A nanobody against the cell division protein SepF

A phenylalanine on a strand of SepF, a cell division protein from Mycoplasmatota, offers its ring to any binder that approaches. Around it lie other hydrophobic side chains and loops rich in aspartate and glutamate. The binder here is a 114-residue nanobody. All structures and effects described are computed predictions, judged at the interface, and none has been measured.

Target sequence: MAKNKKAFDRVEFVLFNDDIDVLKTADKLLEGRPLIVNFEEFDKIEANKILTFLSGVIYALDGEIEQIQDKIFLFATKEDYKDGSLRKFVREHKE

Starting nanobody: QVQLQESGGGLVQAGGSLRLSCAASGSDSSIIEGGWYRQAPGKQREFVAISAGTLTFYAGSVKGRFTISRDNAKNTVYLQMNSLEPEDTAVYYCNVGIDRKRYWGQGTQVTVSA

This is the structural model for those sequences.
């Protein structure tokens, strides 16, 4: 049996900035990669537009969004949450 | 023009420590997110550590041994690496988000001998 890779170990960090394509970010979610997305470089209006779009994507995947800090969010599916690693991480860093 | 200067790599025996530094120049803006990645020969580049806001996050293989920090006054990201093992041997790359863009360092070699 291969070493179990926890959902947390598959997380990709995405800092939204001028170089990031929102559709490619959504593709990562569609491929089953949990994401921690940082909107700190965006104002509230810009961040909410992107957050709203990605929320629809994660909803379609039977997933949820969890806010870790003011502008930092975890996007993951219910399947990813099953091993508890993501929930533990959020609990340790939630503000 | 943002430029990154990496330093602190080298050869160390197992059990030893190194401190990597990555200083950003060419911008008045602070680093928003700083991270370290590594690539061993024949392997894909892998995540090591990241500092974003007050959040720090580590790959499972380095948690407890490595500590990432930032000094925004010096616009520098650090990686303190303790209890080094031969499996930590890799080229280490810093990665920073600054001025709404992401930049990669050129890489610094870390070699851990038995």
């Amino acid at each position: 049996m291969a070493k179990n890779k926890k959902a947390f170990d598959r997380v990709e960090f995405v800092l939204f900035n001028d170089d990031i394509d929102v559709l490619k970010t959504a593709d990562k979610l569609l491929e089953g990669r949990p994401l921690i997305v940082n909107f700190e470089e965006f104002d509230k209006i810009e961040a909410n537009k992107i957050l709203t779009f990605l929320s629809g994507v994660i909803y379609a995947l039977d997933g949820e969004i969890e806010q870790i800090q003011d502008k930092i969010f975890l996007f993951a599916t219910k399947e990813d949450y099953k091993d508890g690693s993501l929930r533990k991480f959020v609990r340790e860093h939630k503000e | 023009q943002v430029q990154l200067q990496e330093s602190g790599g080298g050869l160390v025996q197992a059990g030893g420590s190194l401190r990597l530094s990555c200083a950003a120049s060419g911008s008045d803006s602070s680093i928003i997110e700083g991270g370290w990645y590594r690539q061993a020969p024949g392997k894909q580049r892998e995540f090591v550590a990241i500092s974003a806001g007050t959040l720090t996050f580590y790959a499972g293989s380095v948690k407890g041994r490595f500590t990432i920090s930032r000094d925004n006054a010096k616009n520098t990201v650090y990686l303190q690496m303790n209890s080094l093992e031969p499996e930590d041997t890799a080229v280490y790359y810093c990665n920073v988000g600054i001025d709404r863009k992401r930049y990669w360092g050129q890489g610094t070699q870390v070699t851990v001998s038995a």

Numbering runs sequentially along each chain and follows no antibody scheme. The central ring is the target's Phe13, covered at the start by the binder's Phe47, Ile50 and Phe57. Each variant is built on, and compared with, the best design so far, called the incumbent. Mutated residues always belong to the binder, and the residues they contact belong to the target.

L55W enlarges a CDR2 leucine that rests against Ile68, Gln69 and His93. The binding outlook is likely negative. The variant cannot be placed reliably on the target, so its contacts are unknown. A rigid indole may be too bulky for the space between the strand and helix that the leucine bridges.

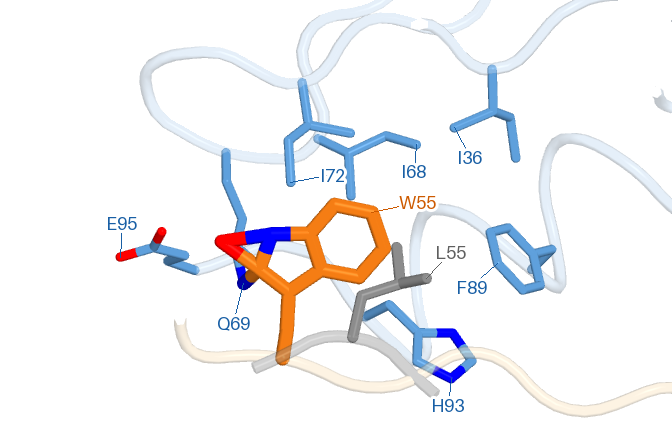
L55W near target Ile68, Gln69 and His93, with the old side chain gray, the new one orange and target residues blue. The close-ups each come from a single predicted structure, whose polar contacts are dashed; the description keeps to bonds found in a majority of the models.

R100W replaces a CDR3 arginine that lies against Asp18, Glu41 and Phe42, forms salt bridges with Asp18 and Glu46, and hydrogen bonds to Glu41 and the Asp18 backbone. The predicted interaction with the target suffers. No dependable pose emerges. Tryptophan offers surface but no positive charge, which this acidic recess probably needs.

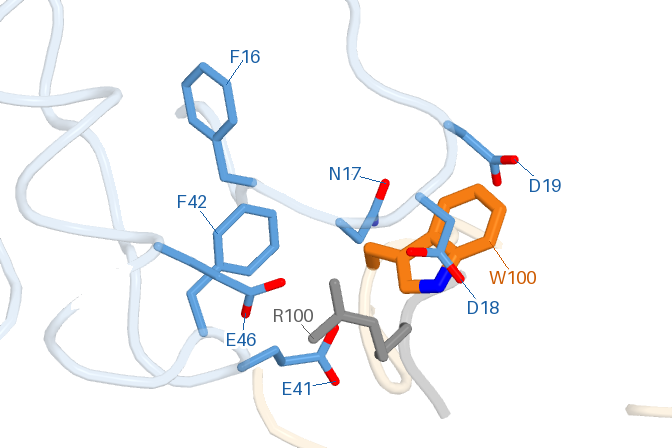
R100W, laid onto the earlier design's pose, among target Asp18, Glu41, Phe42 and Glu46.

E33A/L55Q shortens a CDR1 glutamate that touches Leu15 and hydrogen bonds to Asn38, and makes Leu55 polar. There is reason to expect that the pair makes binding weaker. The binding mode becomes uncertain. Alanine cannot supply the side-chain hydrogen bond, and glutamine may suit the neighborhood of Ile68 poorly, but either could be responsible.

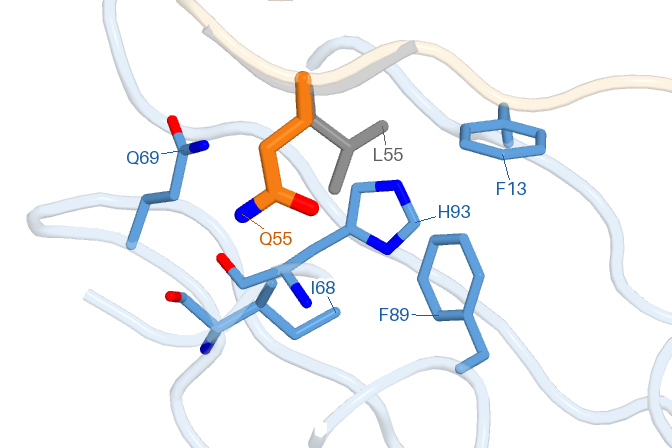
L55Q, laid onto the earlier design's pose, near target Ile68, Gln69 and His93.

The binder is next changed by I98R/K101M in CDR3, where Ile98 grazes Glu41 and Lys101 forms a salt bridge with Asp19. What follows for predicted binding is no net effect, and the incumbent stays. Arg98 also only grazes Glu41, while Met101 brushes Asn17, Asp19 and Glu41. The salt bridge may be worth little, or the added arginine may offset the lost charge.

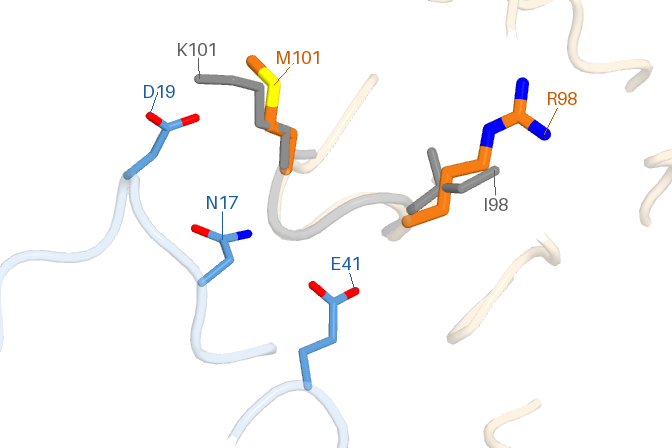
I98R/K101M beside target Asn17, Asp19 and Glu41.

I32P/G97N/D99F alters CDR1 Ile32, which leans on Glu40 and Glu41, along with CDR3 Gly97 and Asp99, which skim Leu15 and Glu41 respectively. The outlook for binding is likely negative. No trustworthy complex is obtained. Introducing proline and removing glycine both restrict the backbone and could reshape the loops, though the three effects cannot be separated.

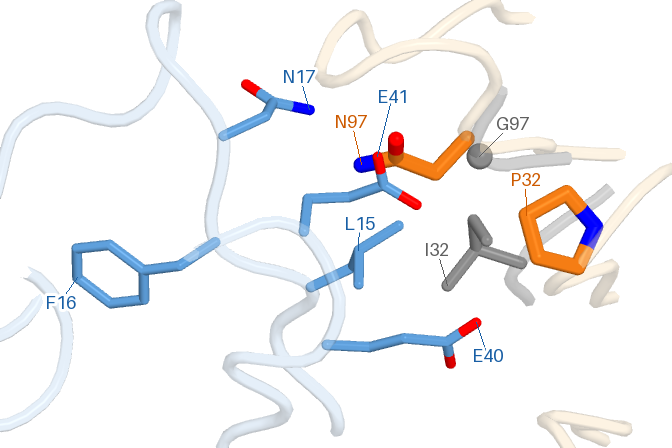
I32P and G97N near target Leu15, Asn17, Glu40 and Glu41.

R102S trims a CDR3 arginine that makes only glancing contact with Val14, Leu15, Asn17 and Asp19. The modelled interaction benefits greatly, and this variant becomes the incumbent. Ser102 hydrogen bonds to Asn17 and forms a backbone hydrogen bond with Asp19. A small polar residue apparently lets the loop settle against the target, whereas the long arginine found no salt bridge despite the nearby acid.

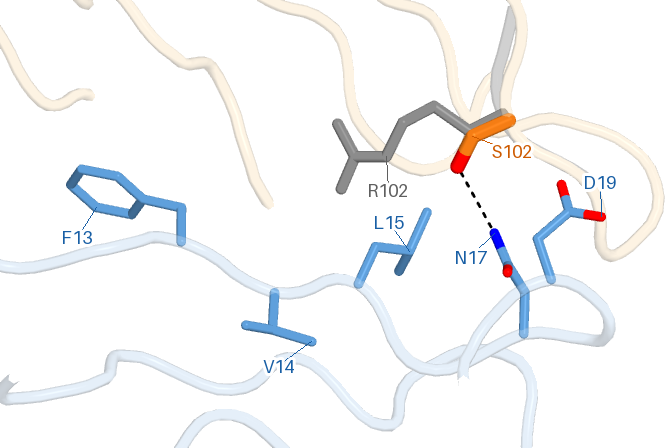
R102S beside target Leu15, Asn17 and Asp19.

G53S/D99N changes a CDR2 glycine with a backbone hydrogen bond to Glu40, and neutralizes the aspartate beside Glu41. The expectation is that binding becomes neither stronger nor weaker, and neither mutation is kept. Ser53 bonds to Gln69 instead, Asn99 gains a backbone hydrogen bond with Glu41, and the binder's Lys101 regains the Asp19 salt bridge seen in the starting design. Why these additions yield no advantage is unclear.

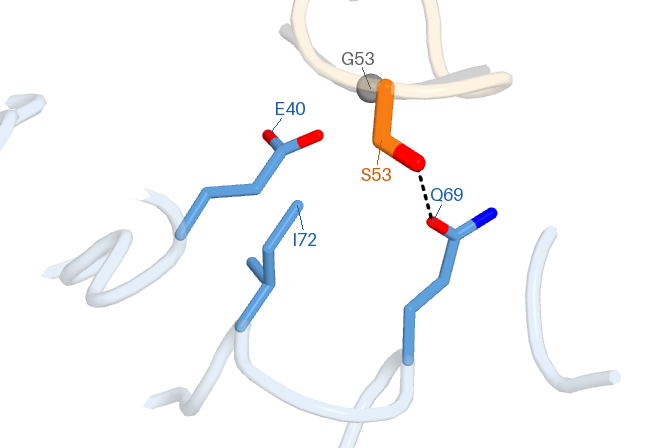
G53S near target Glu40, Gln69 and Ile72.

With T56I/R100N, the binder exchanges a CDR2 threonine, now only just reaching His93, and the arginine held by Asp18, Glu41 and Phe42. What is predicted to follow is severe impairment. The variant has no reliable pose. Asparagine lacks both the reach and the charge of arginine, so in light of R100W, position 100 is the likelier cause.

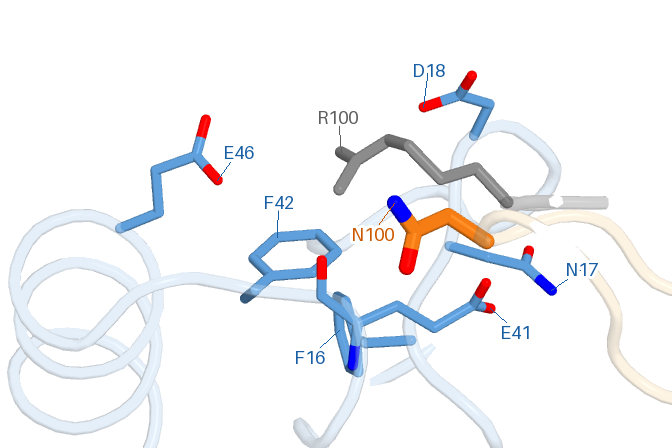
R100N, laid onto the earlier design's pose, among target Asp18, Glu41 and Phe42.

I32V/T56I combines the same threonine mutation with a shortening of the isoleucine on Glu40 and Glu41. Its binding outlook is likely negative. Val32 keeps both partners and adds Leu15, and Ile56 forms a backbone hydrogen bond with His93. Elsewhere in the binder, Gly53 loses its bond to Glu40, and Leu55 trades Gln69 for Phe89. CDR2 seems to shift unfavorably, although neither mutation can be singled out.

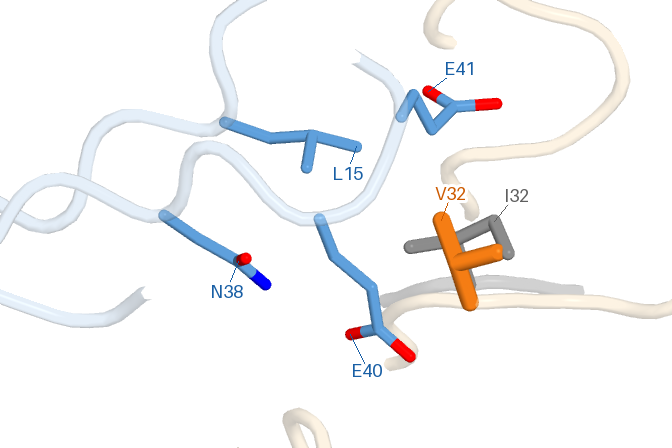
I32V beside target Leu15, Glu40 and Glu41.

I32L/A52V/G97Q changes the branching of the residue on Glu40 and Glu41, enlarges a CDR2 alanine that sits loosely by Asn38, Glu40, Gln69 and Ile72, and replaces the glycine near Leu15. The computed interaction suffers heavily. The model finds no convincing placement. Glutamine may crowd a spot that suits glycine, but with all three loops altered this remains conjecture.

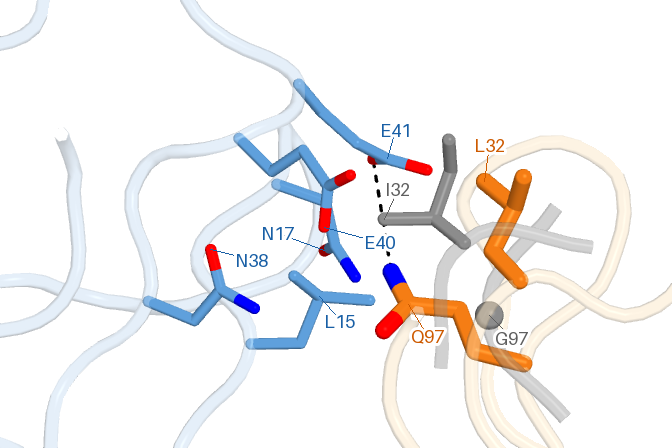
I32L and G97Q near target Leu15, Asn38, Glu40 and Glu41.

G53K puts a long, basic side chain on the glycine whose backbone bonds to Glu40. There is reason to expect binding to stay much as it is, and the incumbent stands. Lys53 lies along Glu40 and Ile72 and hydrogen bonds to the backbone of Asp70. These contacts may only repay the lost Glu40 bond and the cost of ordering a flexible side chain.

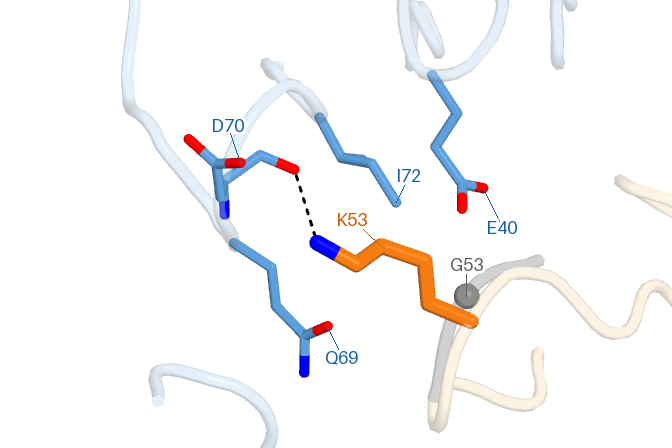
G53K among target Glu40, Asp70 and Ile72.

S102D changes the serine that bonds to Asn17 and Asp19. The predicted consequence is a large impairment. A credible pose is no longer found. Aspartate is still small and polar, but it brings a negative charge next to Asp19, and repulsion is the natural inference.

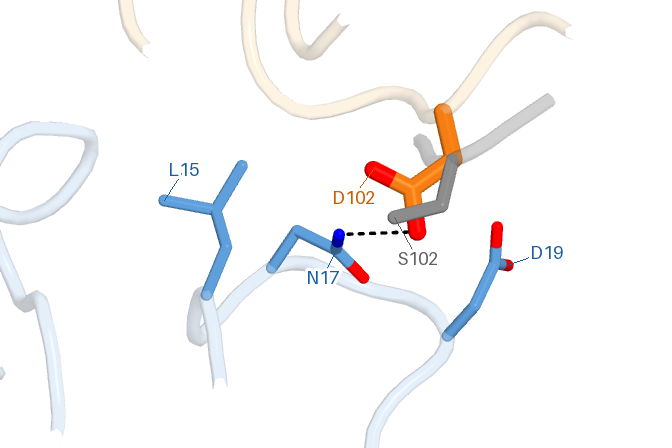
S102D beside target Leu15, Asn17 and Asp19.

A52I/F57I/D99N enlarges the loosely fitting Ala52, replaces the CDR2 phenylalanine on Phe13, Ile36 and Phe89, and again neutralizes Asp99 beside Glu41. The binding outlook is likely positive, and all three mutations enter the incumbent. Ile52 packs against Asn38 and Ile72. Ile57 keeps Phe13 and Phe89 while exchanging Ile36 for Phe8. Asn99 again makes its backbone bond with Glu41, and the binder's Lys101 again pairs with Asp19. Since those CDR3 contacts also arose in a neutral variant, better hydrophobic fit in CDR2 is a plausible explanation, though no mutation is isolated.

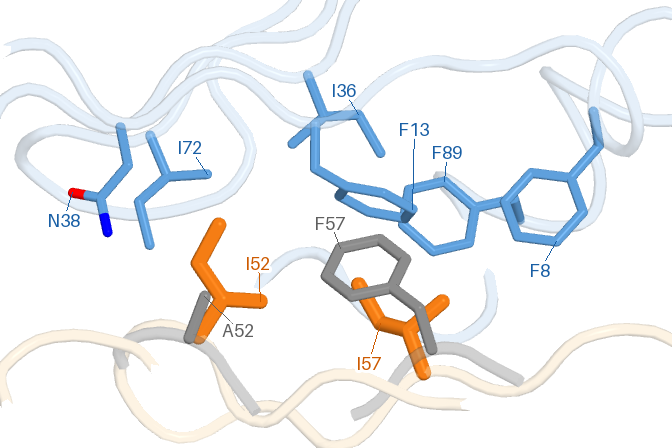
A52I and F57I among target Phe8, Phe13, Asn38, Ile72 and Phe89.

G53K is now made on this incumbent, where the glycine still has its backbone bond to Glu40. The predicted interaction benefits, and the lysine is carried forward. It makes the same contacts as before with Glu40, Ile72 and the Asp70 backbone. The binder's Leu55 gains packing against Ile68, while its Thr54 loses a backbone bond to Gln69. The lysine's own contacts do not explain the different outcome, but neighboring Ile52, which shares Ile72 with it, may position the loop more favorably.

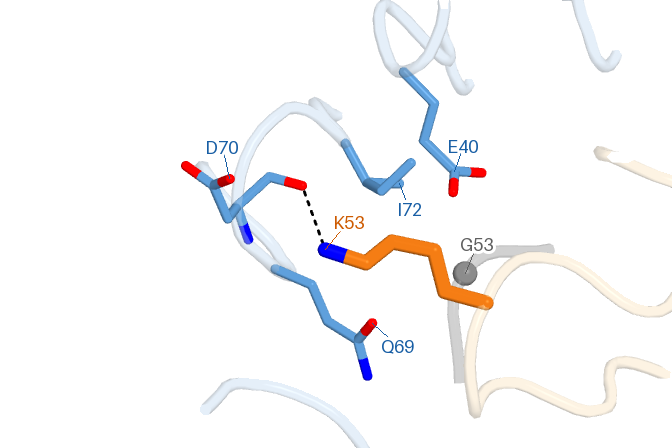
G53K with target Glu40, Gln69, Asp70 and Ile72.

E33Q/L55M removes the charge from the glutamate on Leu15 and Asn38, and unbranches the leucine on Ile68, Gln69 and His93. There is reason to expect stronger binding, and the pair joins the incumbent. Gln33 preserves both the packing and the hydrogen bond. Met55 keeps Gln69 and His93 and moves from Ile68 to Ile72, and the binder's Ile52 now reaches Phe13. Shedding a negative charge near an acidic surface may help, as may a hydrophobic side chain more pliable than leucine or tryptophan.

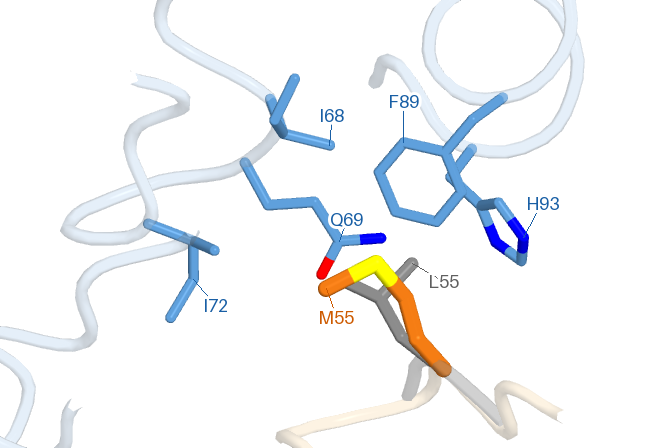
L55M among target Ile68, Gln69, Ile72 and His93.

The binder is changed by G97N/R100T/K101D, affecting the glycine near Leu15, the arginine on Asp18, Glu41 and Phe42, and the lysine paired with Asp19. What follows in the prediction is a steep loss of binding. The pose cannot be determined with confidence. Two positive charges vanish and a negative one arrives opposite Asp18 and Asp19, which probably turns attraction into repulsion.

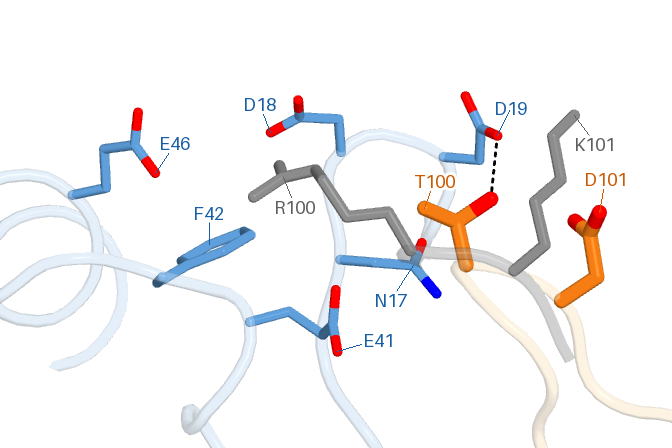
R100T and K101D facing target Asp18, Asp19, Glu41 and Phe42.

I32W/T56L/K101S enlarges the isoleucine on Glu40 and Glu41, replaces the threonine at the edge of His93, and shortens the lysine paired with Asp19. The outlook for binding is likely negative, by a wide margin. Trp32 keeps both glutamates, adds Leu15 and hydrogen bonds to Glu41, while Leu56 remains peripheral. Ser101 only brushes Asn17, Asp19 and Glu41, and the binder's Ile52 leaves Phe13. The lost salt bridge may contribute, but it was given up without net cost in I98R/K101M, so displacement by the bulky tryptophan is also possible.

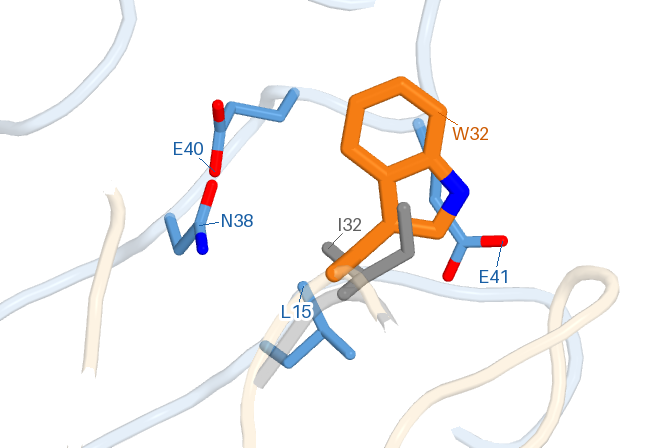
I32W beside target Leu15, Glu40 and Glu41.

The best design overall is therefore the one completed by E33Q/L55M. It carries E33Q/A52I/G53K/L55M/F57I/D99N/R102S, has a confidently modelled interface, and is predicted to bind far better than the starting nanobody.

Final nanobody: QVQLQESGGGLVQAGGSLRLSCAASGSDSSIIQGGWYRQAPGKQREFVAISIKTMTIYAGSVKGRFTISRDNAKNTVYLQMNSLEPEDTAVYYCNVGINRKSYWGQGTQVTVSA

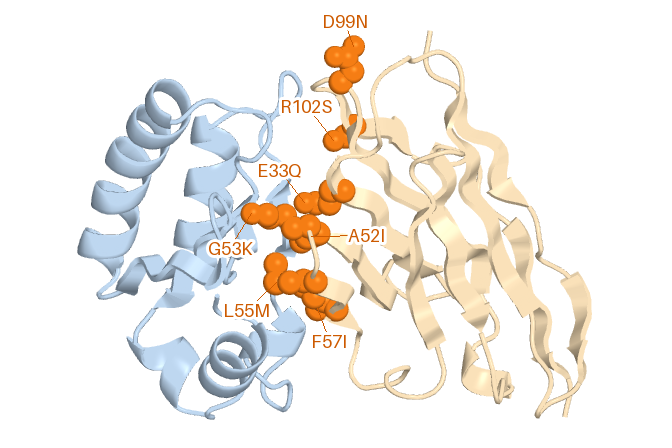
The final complex, with the target pale blue, the binder pale orange and side chains that differ from the start as orange spheres.

Against the acidic loops of this target, the predictions favor arginine at binder position 100, engaging Asp18, Glu41 and Phe42; every variant lacking it fares worse. They favor a small, neutral hydrogen bonder at 102, where serine gives the largest gain. Lysine at 101 and asparagine at 99 are compatible with Asp19 and Glu41, though their individual worth is less certain. Positive charge alone is not enough, since it needs a partner within reach.

Over the target's Phe13 and the adjoining Phe8, Ile72 and Phe89, the predictions favor hydrophobic cover from binder Phe47, Ile50, Ile52 and Ile57, with flexible methionine at 55. Lysine at 53 helps only in the later background that includes Ile52. Glutamine at 33 keeps the bond to the target's Asn38 without a charge. Ile32, Thr56 and Gly97 are best retained, although their replacements appear only in combinations. The changes to avoid are aspartate facing the target's Asp19, tryptophan at 55, and any loss of Arg100.